The target was the bacterial flagellar protein FlbD.

Target sequence: MIKVKRLNGKEFVVNSDLILYVEETPDTVITLTTGQKIVVAETVDEIIDKVVDFKSKPIMYIRKMEGKEV

Starting antibody Fv, numbered sequentially along each chain: VH: QVQLVQSGAEVKKPGASVKVSCKASGYTFLDYFMHWVRQAPGQGLEWMGRILPGIGLTKYAPRLQDRVTMTRDTSTSTVYMELSSLRSEDTAVYYCARLVSLLDPERYYWGQGTTVTVSS VL: DVVMTQSPLSLPVTLGQPASISCKSSQSLVDGDGKNRLNWFQQRPGQSPRRLIYEASNRVSGVPDRFSGSGSGTDFTLKISRVEAEDVGVYYCMQSIHSQPTFGQGTRLEIK

In silico complex, binder last:
Amino acid sequence: MIKVKRLNGKEFVVNSDLILYVEETPDTVITLTTGQKIVVAETVDEIIDKVVDFKSKPIMYIRKMEGKEV
Amino acid sequence: QVQLVQSGAEVKKPGASVKVSCKASGYTFLDYFMHWVRQAPGQGLEWMGRILPGIGLTKYAPRLQDRVTMTRDTSTSTVYMELSSLRSEDTAVYYCARLVSLLDPERYYWGQGTTVTVSS
Amino acid sequence: DVVMTQSPLSLPVTLGQPASISCKSSQSLVDGDGKNRLNWFQQRPGQSPRRLIYEASNRVSGVPDRFSGSGSGTDFTLKISRVEAEDVGVYYCMQSIHSQPTFGQGTRLEIK
């Protein structure tokens, strides 16, 4: 789960397990495994960093097991 | 109807700065990138950079990044491009443009262009 | 940077005859969906550029059907089936596969 921004700055959460690929064409476009496309303000590198940060944090699993993840 | 209206022509001396405005109307200003492209006399198009008005994020062409600044005023739906330390080779027509977006892949818009002349 | 190379740079054409413009990129323009992120622009004398073609082959609404785009990967072509007087101007290809768009040098179309 990662927080991303629409081009107008509104935040929303993307399930990173459903990301198929991310490209800048020239807007940053997240393509989901469903074929749906989402335009976000982040760069490709920023999306990668968010996914890495989410998956590398043991605290995320602890928070999920304690019911703190929403 | 979509319009991109730019400020008027400017004459500058080498070493000065210029600030060109681009007022957008007819679409949701915050939802799209605005690009700046320039064209020297008799030359091709050169991408200068872009701004995302909703957040204020910018990306500049590496060749210009030390001299260009892009800003916006969301209350007036206006973007600005400022180019400093002007040289004679900066003489060009400067365009703001909404070039490409997945949100509206067919539509595009260009401003009318602003002529900037740098002369000694 | 993705380098876009157009040929010819100058294209004199007899009115009513076909014209063909080549654009080559230093890298593939194919995105994750298999679409070619290549655009063609026309700039008439004294005017702002106007987009003719997006995704290599899709005509923008209002563009005459005598304009067609083709190609894939790194090699692209804009064709005008019968050149009219209003087609005089400079034609640019532009890649949109990366966050920094780049343009070809332009092809000047003239009537002989």

All structures and effects on binding described here were computed, and none was measured experimentally.

## Round 1: heavy Leu102Gln

Heavy Leu102Gln, in CDR-H3, was predicted to boost binding. The leucine had rested against target Val29, Lys37 and Val39. Glutamine kept the Val29 contact and also lay against target Thr25 and Asp27, hydrogen-bonding to both the side chain and backbone of Thr25 and, through its own backbone, to Asp27. An amide can satisfy polar groups that a hydrocarbon cannot, which probably explained the gain. The variant became the parent sequence.

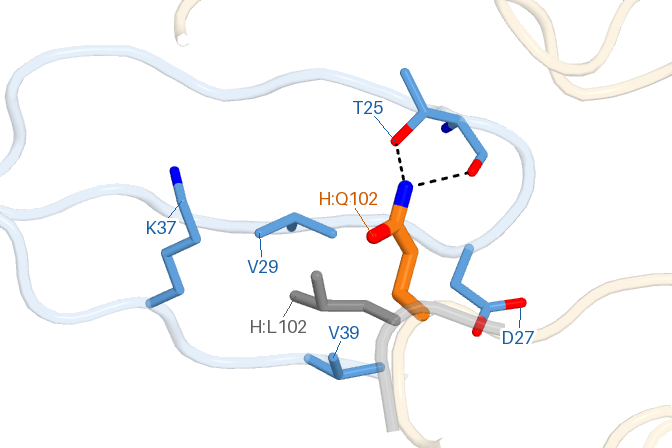
Heavy Leu102Gln, with the old side chain in gray, the new one in orange, and target Thr25, Asp27, Val29, Lys37 and Val39 in blue. These views use one predicted model apiece and draw its polar contacts as dashes; some don't hold up in repeat predictions, and the text doesn't count them.

## Round 2: heavy Asp31Tyr/light Asp31Phe

Heavy Asp31Tyr/light Asp31Phe, in CDR-H1 and CDR-L1, was computed to be strongly unfavorable and was discarded. Heavy Asp31 had only grazed target Leu7 and Asn8, while light Asp31 had sat near the like charge of target Glu23. Removing that repulsion might have looked attractive, but the variant could not be placed reliably on the target. There were thus no new contacts to interpret, and neither aromatic ring could be blamed individually.

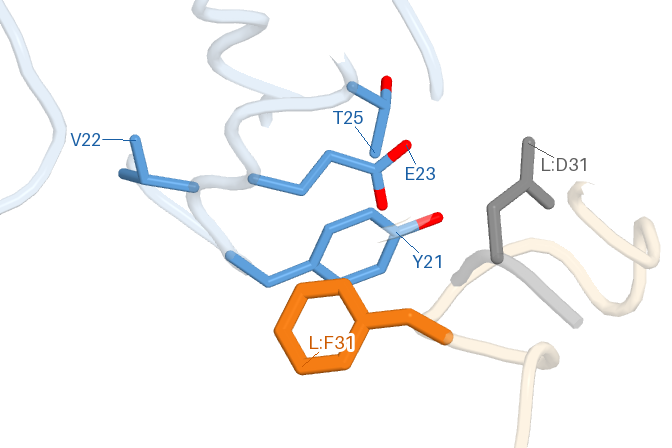
Light Asp31Phe beside target Tyr21, Val22, Glu23 and Thr25.

## Round 3: heavy Leu57Ser/light Pro101Leu

With heavy Leu57Ser/light Pro101Leu, predicted affinity increased. In CDR-L3, the proline had made no consistent target contact, whereas leucine reached target Pro26. In CDR-H2, the serine gave up a marginal contact with target Ala41. Light Ser99 also gained a hydrogen bond to target Glu24, although heavy Phe33, Arg50 and Ile55 lost their respective contacts with target Leu7, the Pro26 backbone and Gly9.

Covering the nonpolar Pro26 ring was a plausible source of the benefit, but the edits were never separated. Both entered the parent sequence.

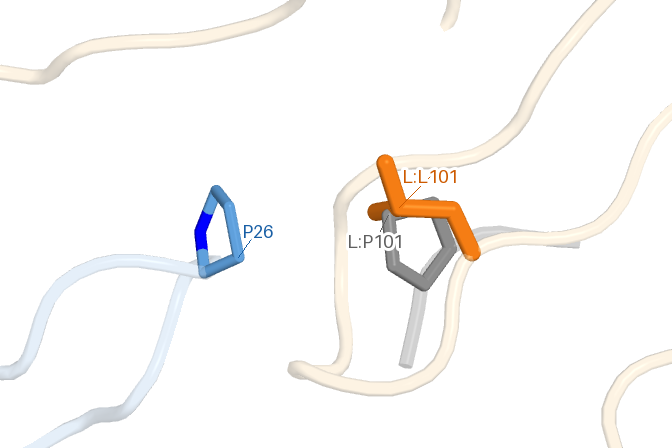
Light Pro101Leu with target Pro26.

## Round 4: heavy Phe33Asn/light Arg37Gln

Heavy Phe33Asn/light Arg37Gln was predicted to be harmless but no improvement, so the parent sequence stood. In CDR-H1, asparagine replaced the ring's packing against target Asp27 with a hydrogen bond. In CDR-L1, glutamine settled against target Thr25, which arginine had only brushed. Light Ser99 gained packing with target Glu24, while heavy Gln102 lost its packing with Asp27. These gains and losses may have roughly cancelled.

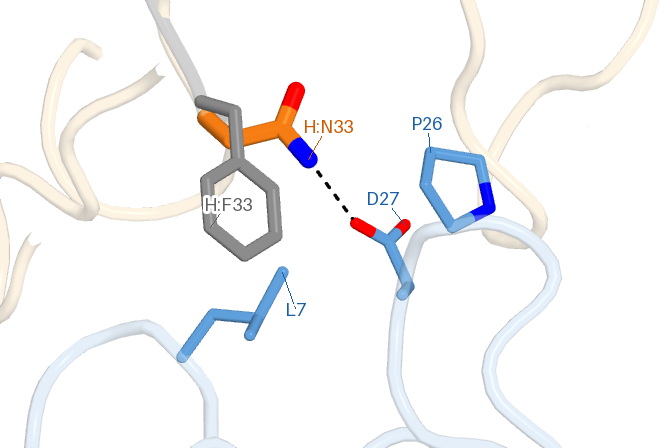
Heavy Phe33Asn near target Leu7, Pro26 and Asp27.

## Round 5: heavy Ile55Tyr

The CDR-H2 edit heavy Ile55Tyr was predicted to diminish binding and was not kept. Tyrosine preserved the isoleucine's contact with target Ala41 and added one with target Lys5. Heavy Arg50 also regained its hydrogen bond to the target Pro26 backbone, and light Asp33 packed against target Lys37. These contacts did not explain the decline, a reminder that touching more of the target need not improve a design.

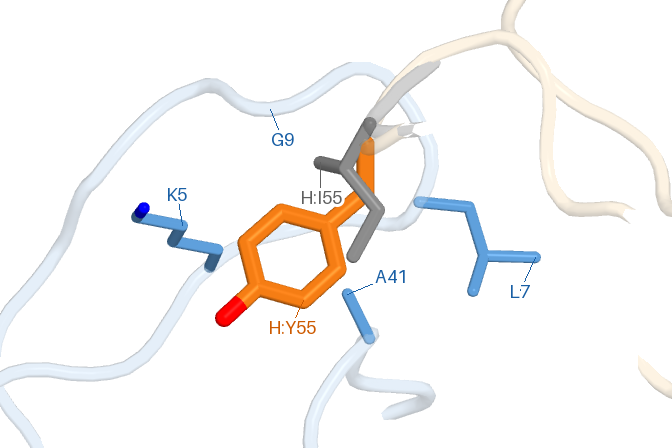
Heavy Ile55Tyr with target Lys5, Leu7, Gly9 and Ala41.

## Round 6: heavy Leu52Val/light Leu101Phe

Predicted affinity under heavy Leu52Val/light Leu101Phe decreased, and both leucines stayed in the parent sequence. The shorter valine in CDR-H2 still met target Leu7 but no longer reached Ala41. Phenylalanine in CDR-L3 covered target Pro26 as leucine had, and heavy Phe33 picked up contacts with target Leu7 and Pro26. The cost could have come from the lost reach, the bulkier ring or both.

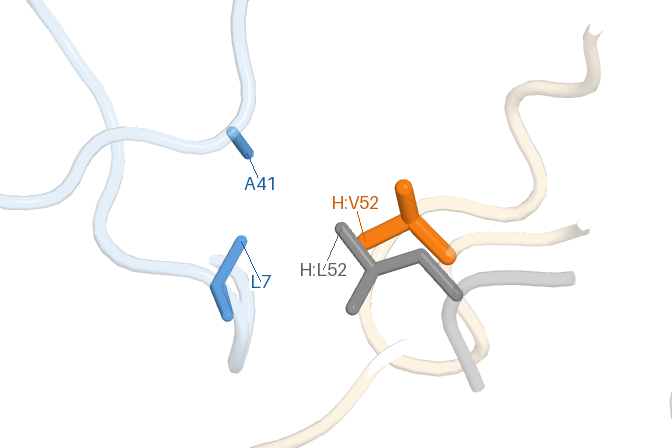
Heavy Leu52Val beside target Leu7 and Ala41.

## Round 7: heavy Asp31Glu

Heavy Asp31Glu, in CDR-H1, was computed to be neutral and was not adopted. Both acids merely skirted target Leu7 and Asn8. An extra methylene with the same charge probably mattered little at the edge of the interface. So mild an edit could not reveal whether tyrosine here had caused the trouble in round 2.

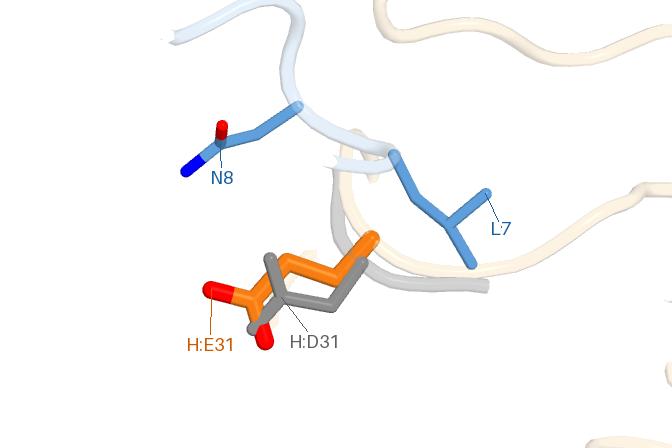
Heavy Asp31Glu near target Leu7 and Asn8.

## Round 8: light Gly32Leu

Light Gly32Leu, in CDR-L1, was predicted to be very harmful. The glycine backbone had hydrogen-bonded to target Tyr21 and Glu23, and leucine offered only packing against them. Next door, light Asp33 lost its hydrogen bond to Tyr21 and its salt bridge with target Lys37. Light Ser99 lost its bond to target Glu24 while gaining contact with Pro26.

Having no side chain, glycine probably let the loop approach closely enough to form its polar bonds. It remained in the parent sequence.

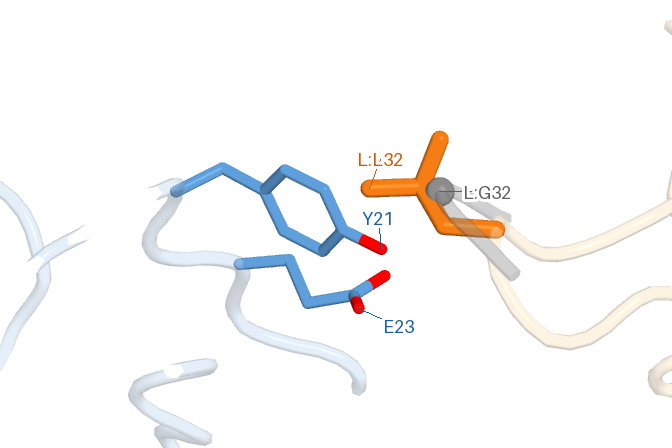
Light Gly32Leu with target Tyr21 and Glu23.

## Round 9: light Asp33Met

In the same loop, light Asp33Met was computed to be unfavorable and was dropped. Aspartate had formed a hydrogen bond with target Tyr21 and a salt bridge with target Lys37, whereas methionine simply lay against the lysine. The bond from light Ser99 to target Glu24 also disappeared. Nonpolar contact seemed a poor substitute for a carboxylate that could pair with both a hydroxyl and a positive charge.

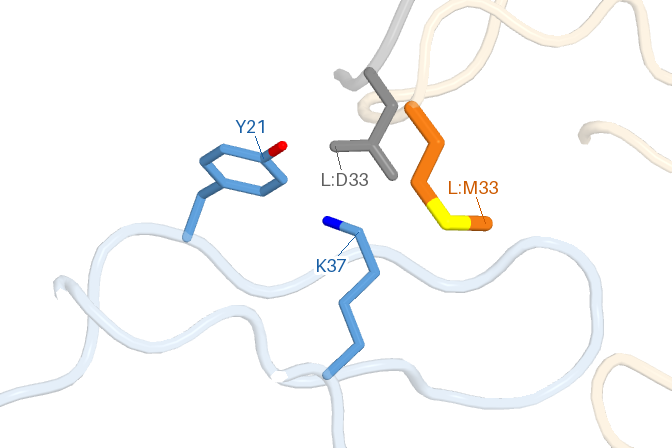
Light Asp33Met beside target Tyr21 and Lys37.

## Round 10: heavy Gly54Ser

Heavy Gly54Ser, in CDR-H2, was predicted to be helpful and joined the parent sequence. Glycine had made only faint contact with target Leu7, Asn8 and Gly9. Serine hydrogen-bonded to the Leu7 backbone and nestled against Asn8. Farther away, heavy Arg50 gained a salt bridge with target Glu24 and a hydrogen bond to the Pro26 backbone, and light Ser99 added packing against Glu24.

A small polar side chain apparently suited the exposed backbone of this target loop, although the more distant gains may also have contributed.

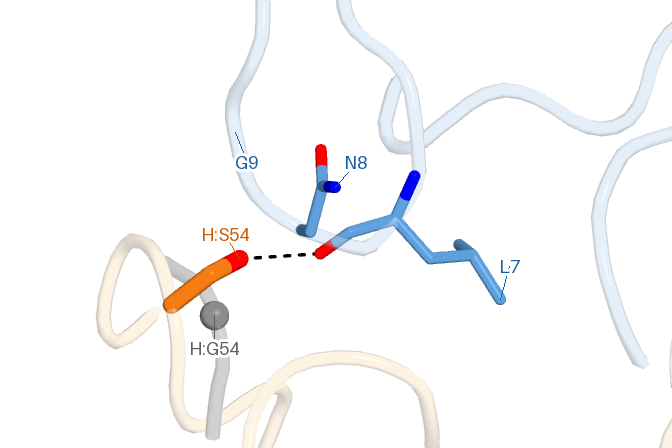
Heavy Gly54Ser with target Leu7, Asn8 and Gly9.

## Round 11: heavy Arg50Leu

After heavy Arg50Leu, also in CDR-H2, predicted affinity decreased sharply, so the arginine was retained. Leucine touched target Pro26 but could supply neither the hydrogen bond to its backbone nor the salt bridge with target Glu24. In addition, heavy Gln102 lost its bond to the target Thr25 backbone, and light Leu101 left Pro26 as light Ser99 came against it. The long, charged arginine likely helped hold this whole target segment in place against both chains.

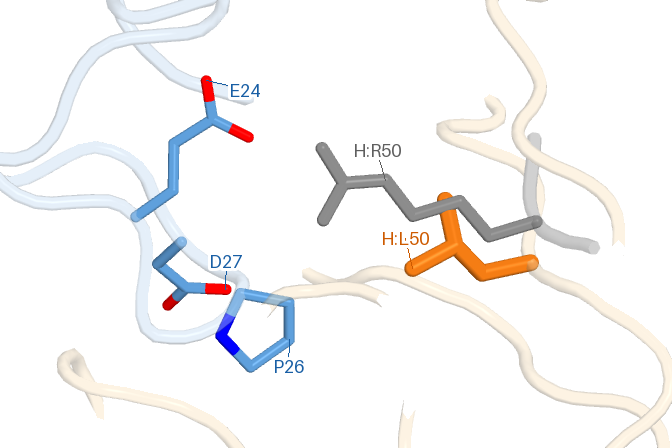
Heavy Arg50Leu near target Glu24, Pro26 and Asp27.

## Round 12: light His98Lys/Ser99Lys

The CDR-L3 pair light His98Lys/Ser99Lys was predicted to diminish binding and was set aside. Light position 98 stayed peripheral with either residue. Light Lys99 formed a salt bridge with target Glu24 in place of the serine's hydrogen bond, and light Asp31 gained contact with target Thr25. However, heavy Arg50 lost its links to Glu24 and the Pro26 backbone, and heavy Phe33 came away from target Asp27.

Lysine may have competed with the arginine for the same acid, although neither edit was examined alone.

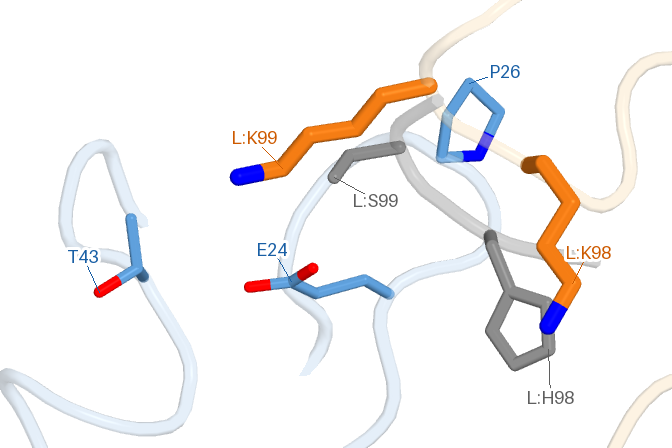
Light His98Lys/Ser99Lys with target Glu24, Pro26 and Thr43.

## Round 13: light Ser96Thr

Light Ser96Thr, in CDR-L3, left predicted affinity essentially unchanged, and the parent sequence kept serine. Both residues rested against target Pro26. The added methyl group seemed to fit without contributing a new interaction.

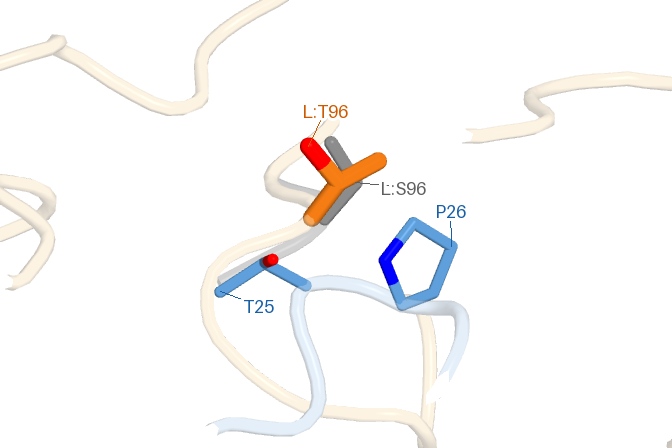
Light Ser96Thr beside target Thr25 and Pro26.

## Round 14: heavy Leu103Phe

Heavy Leu103Phe, in CDR-H3, was predicted to be harmful and was not carried forward. Leucine had spanned target Leu7 and Val39, but phenylalanine met only Val39. Since both side chains are hydrophobic, shape was the likelier cause, with branched leucine fitting this patch better than a flat ring.

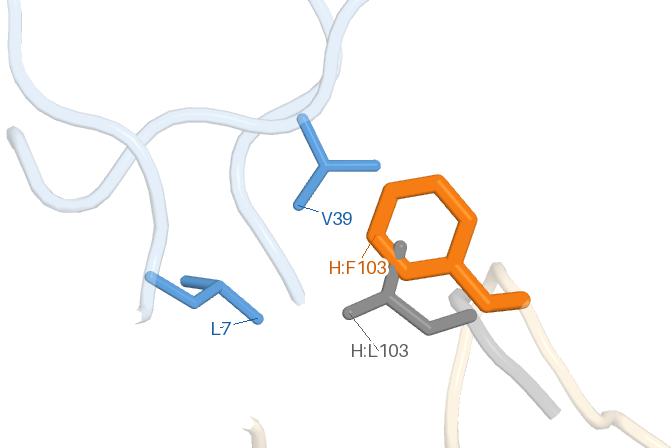
Heavy Leu103Phe with target Leu7 and Val39.

## Round 15: heavy Ile55Val

Heavy Ile55Val, in CDR-H2, was computed to make little difference, and the parent sequence was unchanged. By this stage the isoleucine only skimmed target Lys5, Gly9 and Ala41, and valine stayed loosely near the first two. Together with round 5, this suggested a position that tolerated trimming better than a large aromatic group.

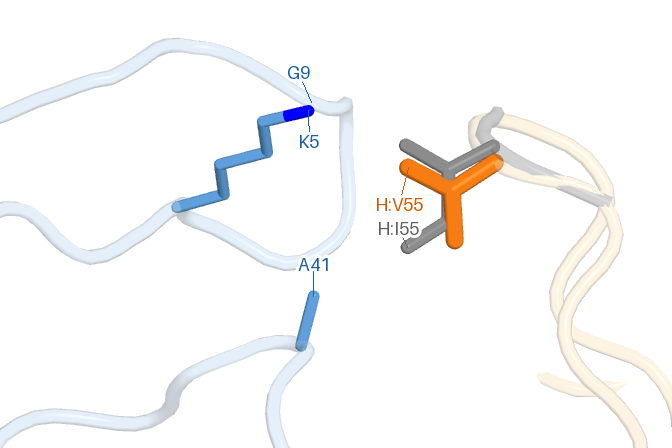
Heavy Ile55Val near target Lys5, Gly9 and Ala41.

## The resulting design

The best design carried heavy Gly54Ser/Leu57Ser/Leu102Gln and light Pro101Leu. It was predicted to bind far better than the starting antibody, with moderate confidence in the modeled interface.

Final sequence: VH: QVQLVQSGAEVKKPGASVKVSCKASGYTFLDYFMHWVRQAPGQGLEWMGRILPSIGSTKYAPRLQDRVTMTRDTSTSTVYMELSSLRSEDTAVYYCARLVSQLDPERYYWGQGTTVTVSS VL: DVVMTQSPLSLPVTLGQPASISCKSSQSLVDGDGKNRLNWFQQRPGQSPRRLIYEASNRVSGVPDRFSGSGSGTDFTLKISRVEAEDVGVYYCMQSIHSQLTFGQGTRLEIK

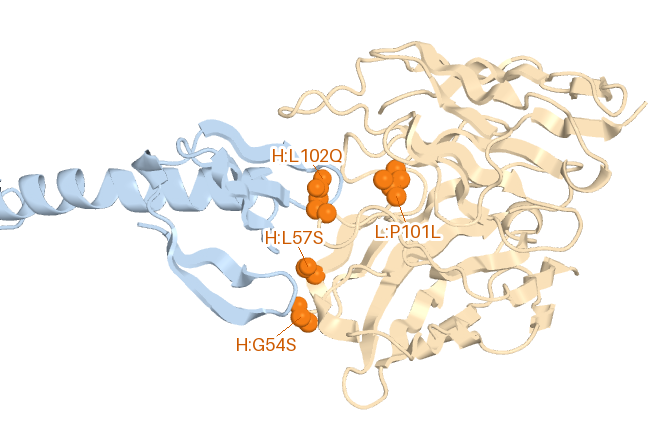
The whole final complex, with the target in pale blue, the binder in pale orange and the side chains that differ from the start as orange spheres.

## What FlbD wanted from a binder

The predictions favored polar partners along target Glu24 to Asp27: arginine at heavy 50 for Glu24 and the Pro26 backbone, glutamine at heavy 102 for Thr25 and Asp27, and serine at light 99 for Glu24. Near target Tyr21, Glu23 and Lys37, they favored glycine at light 32 followed by aspartate at light 33. A small hydrogen-bonding residue at heavy 54 suited the target Leu7 backbone.

On the nonpolar patches, the models preferred leucine at heavy 103 against target Leu7 and Val39. Leucines at heavy 52, against target Leu7 and Ala41, and at light 101, against target Pro26, also appeared suitable, though that evidence came from paired edits. Heavy 31, heavy 55 and light 96 tolerated conservative changes.

The predictions argued against aromatic rings at heavy 55 and 103, aromatics at position 31 of both chains together, and paired lysines at light 98 and 99. They also disfavored trading hydrogen bonds or salt bridges for hydrophobic contact at light 33 and, most strongly, at light 32 and heavy 50.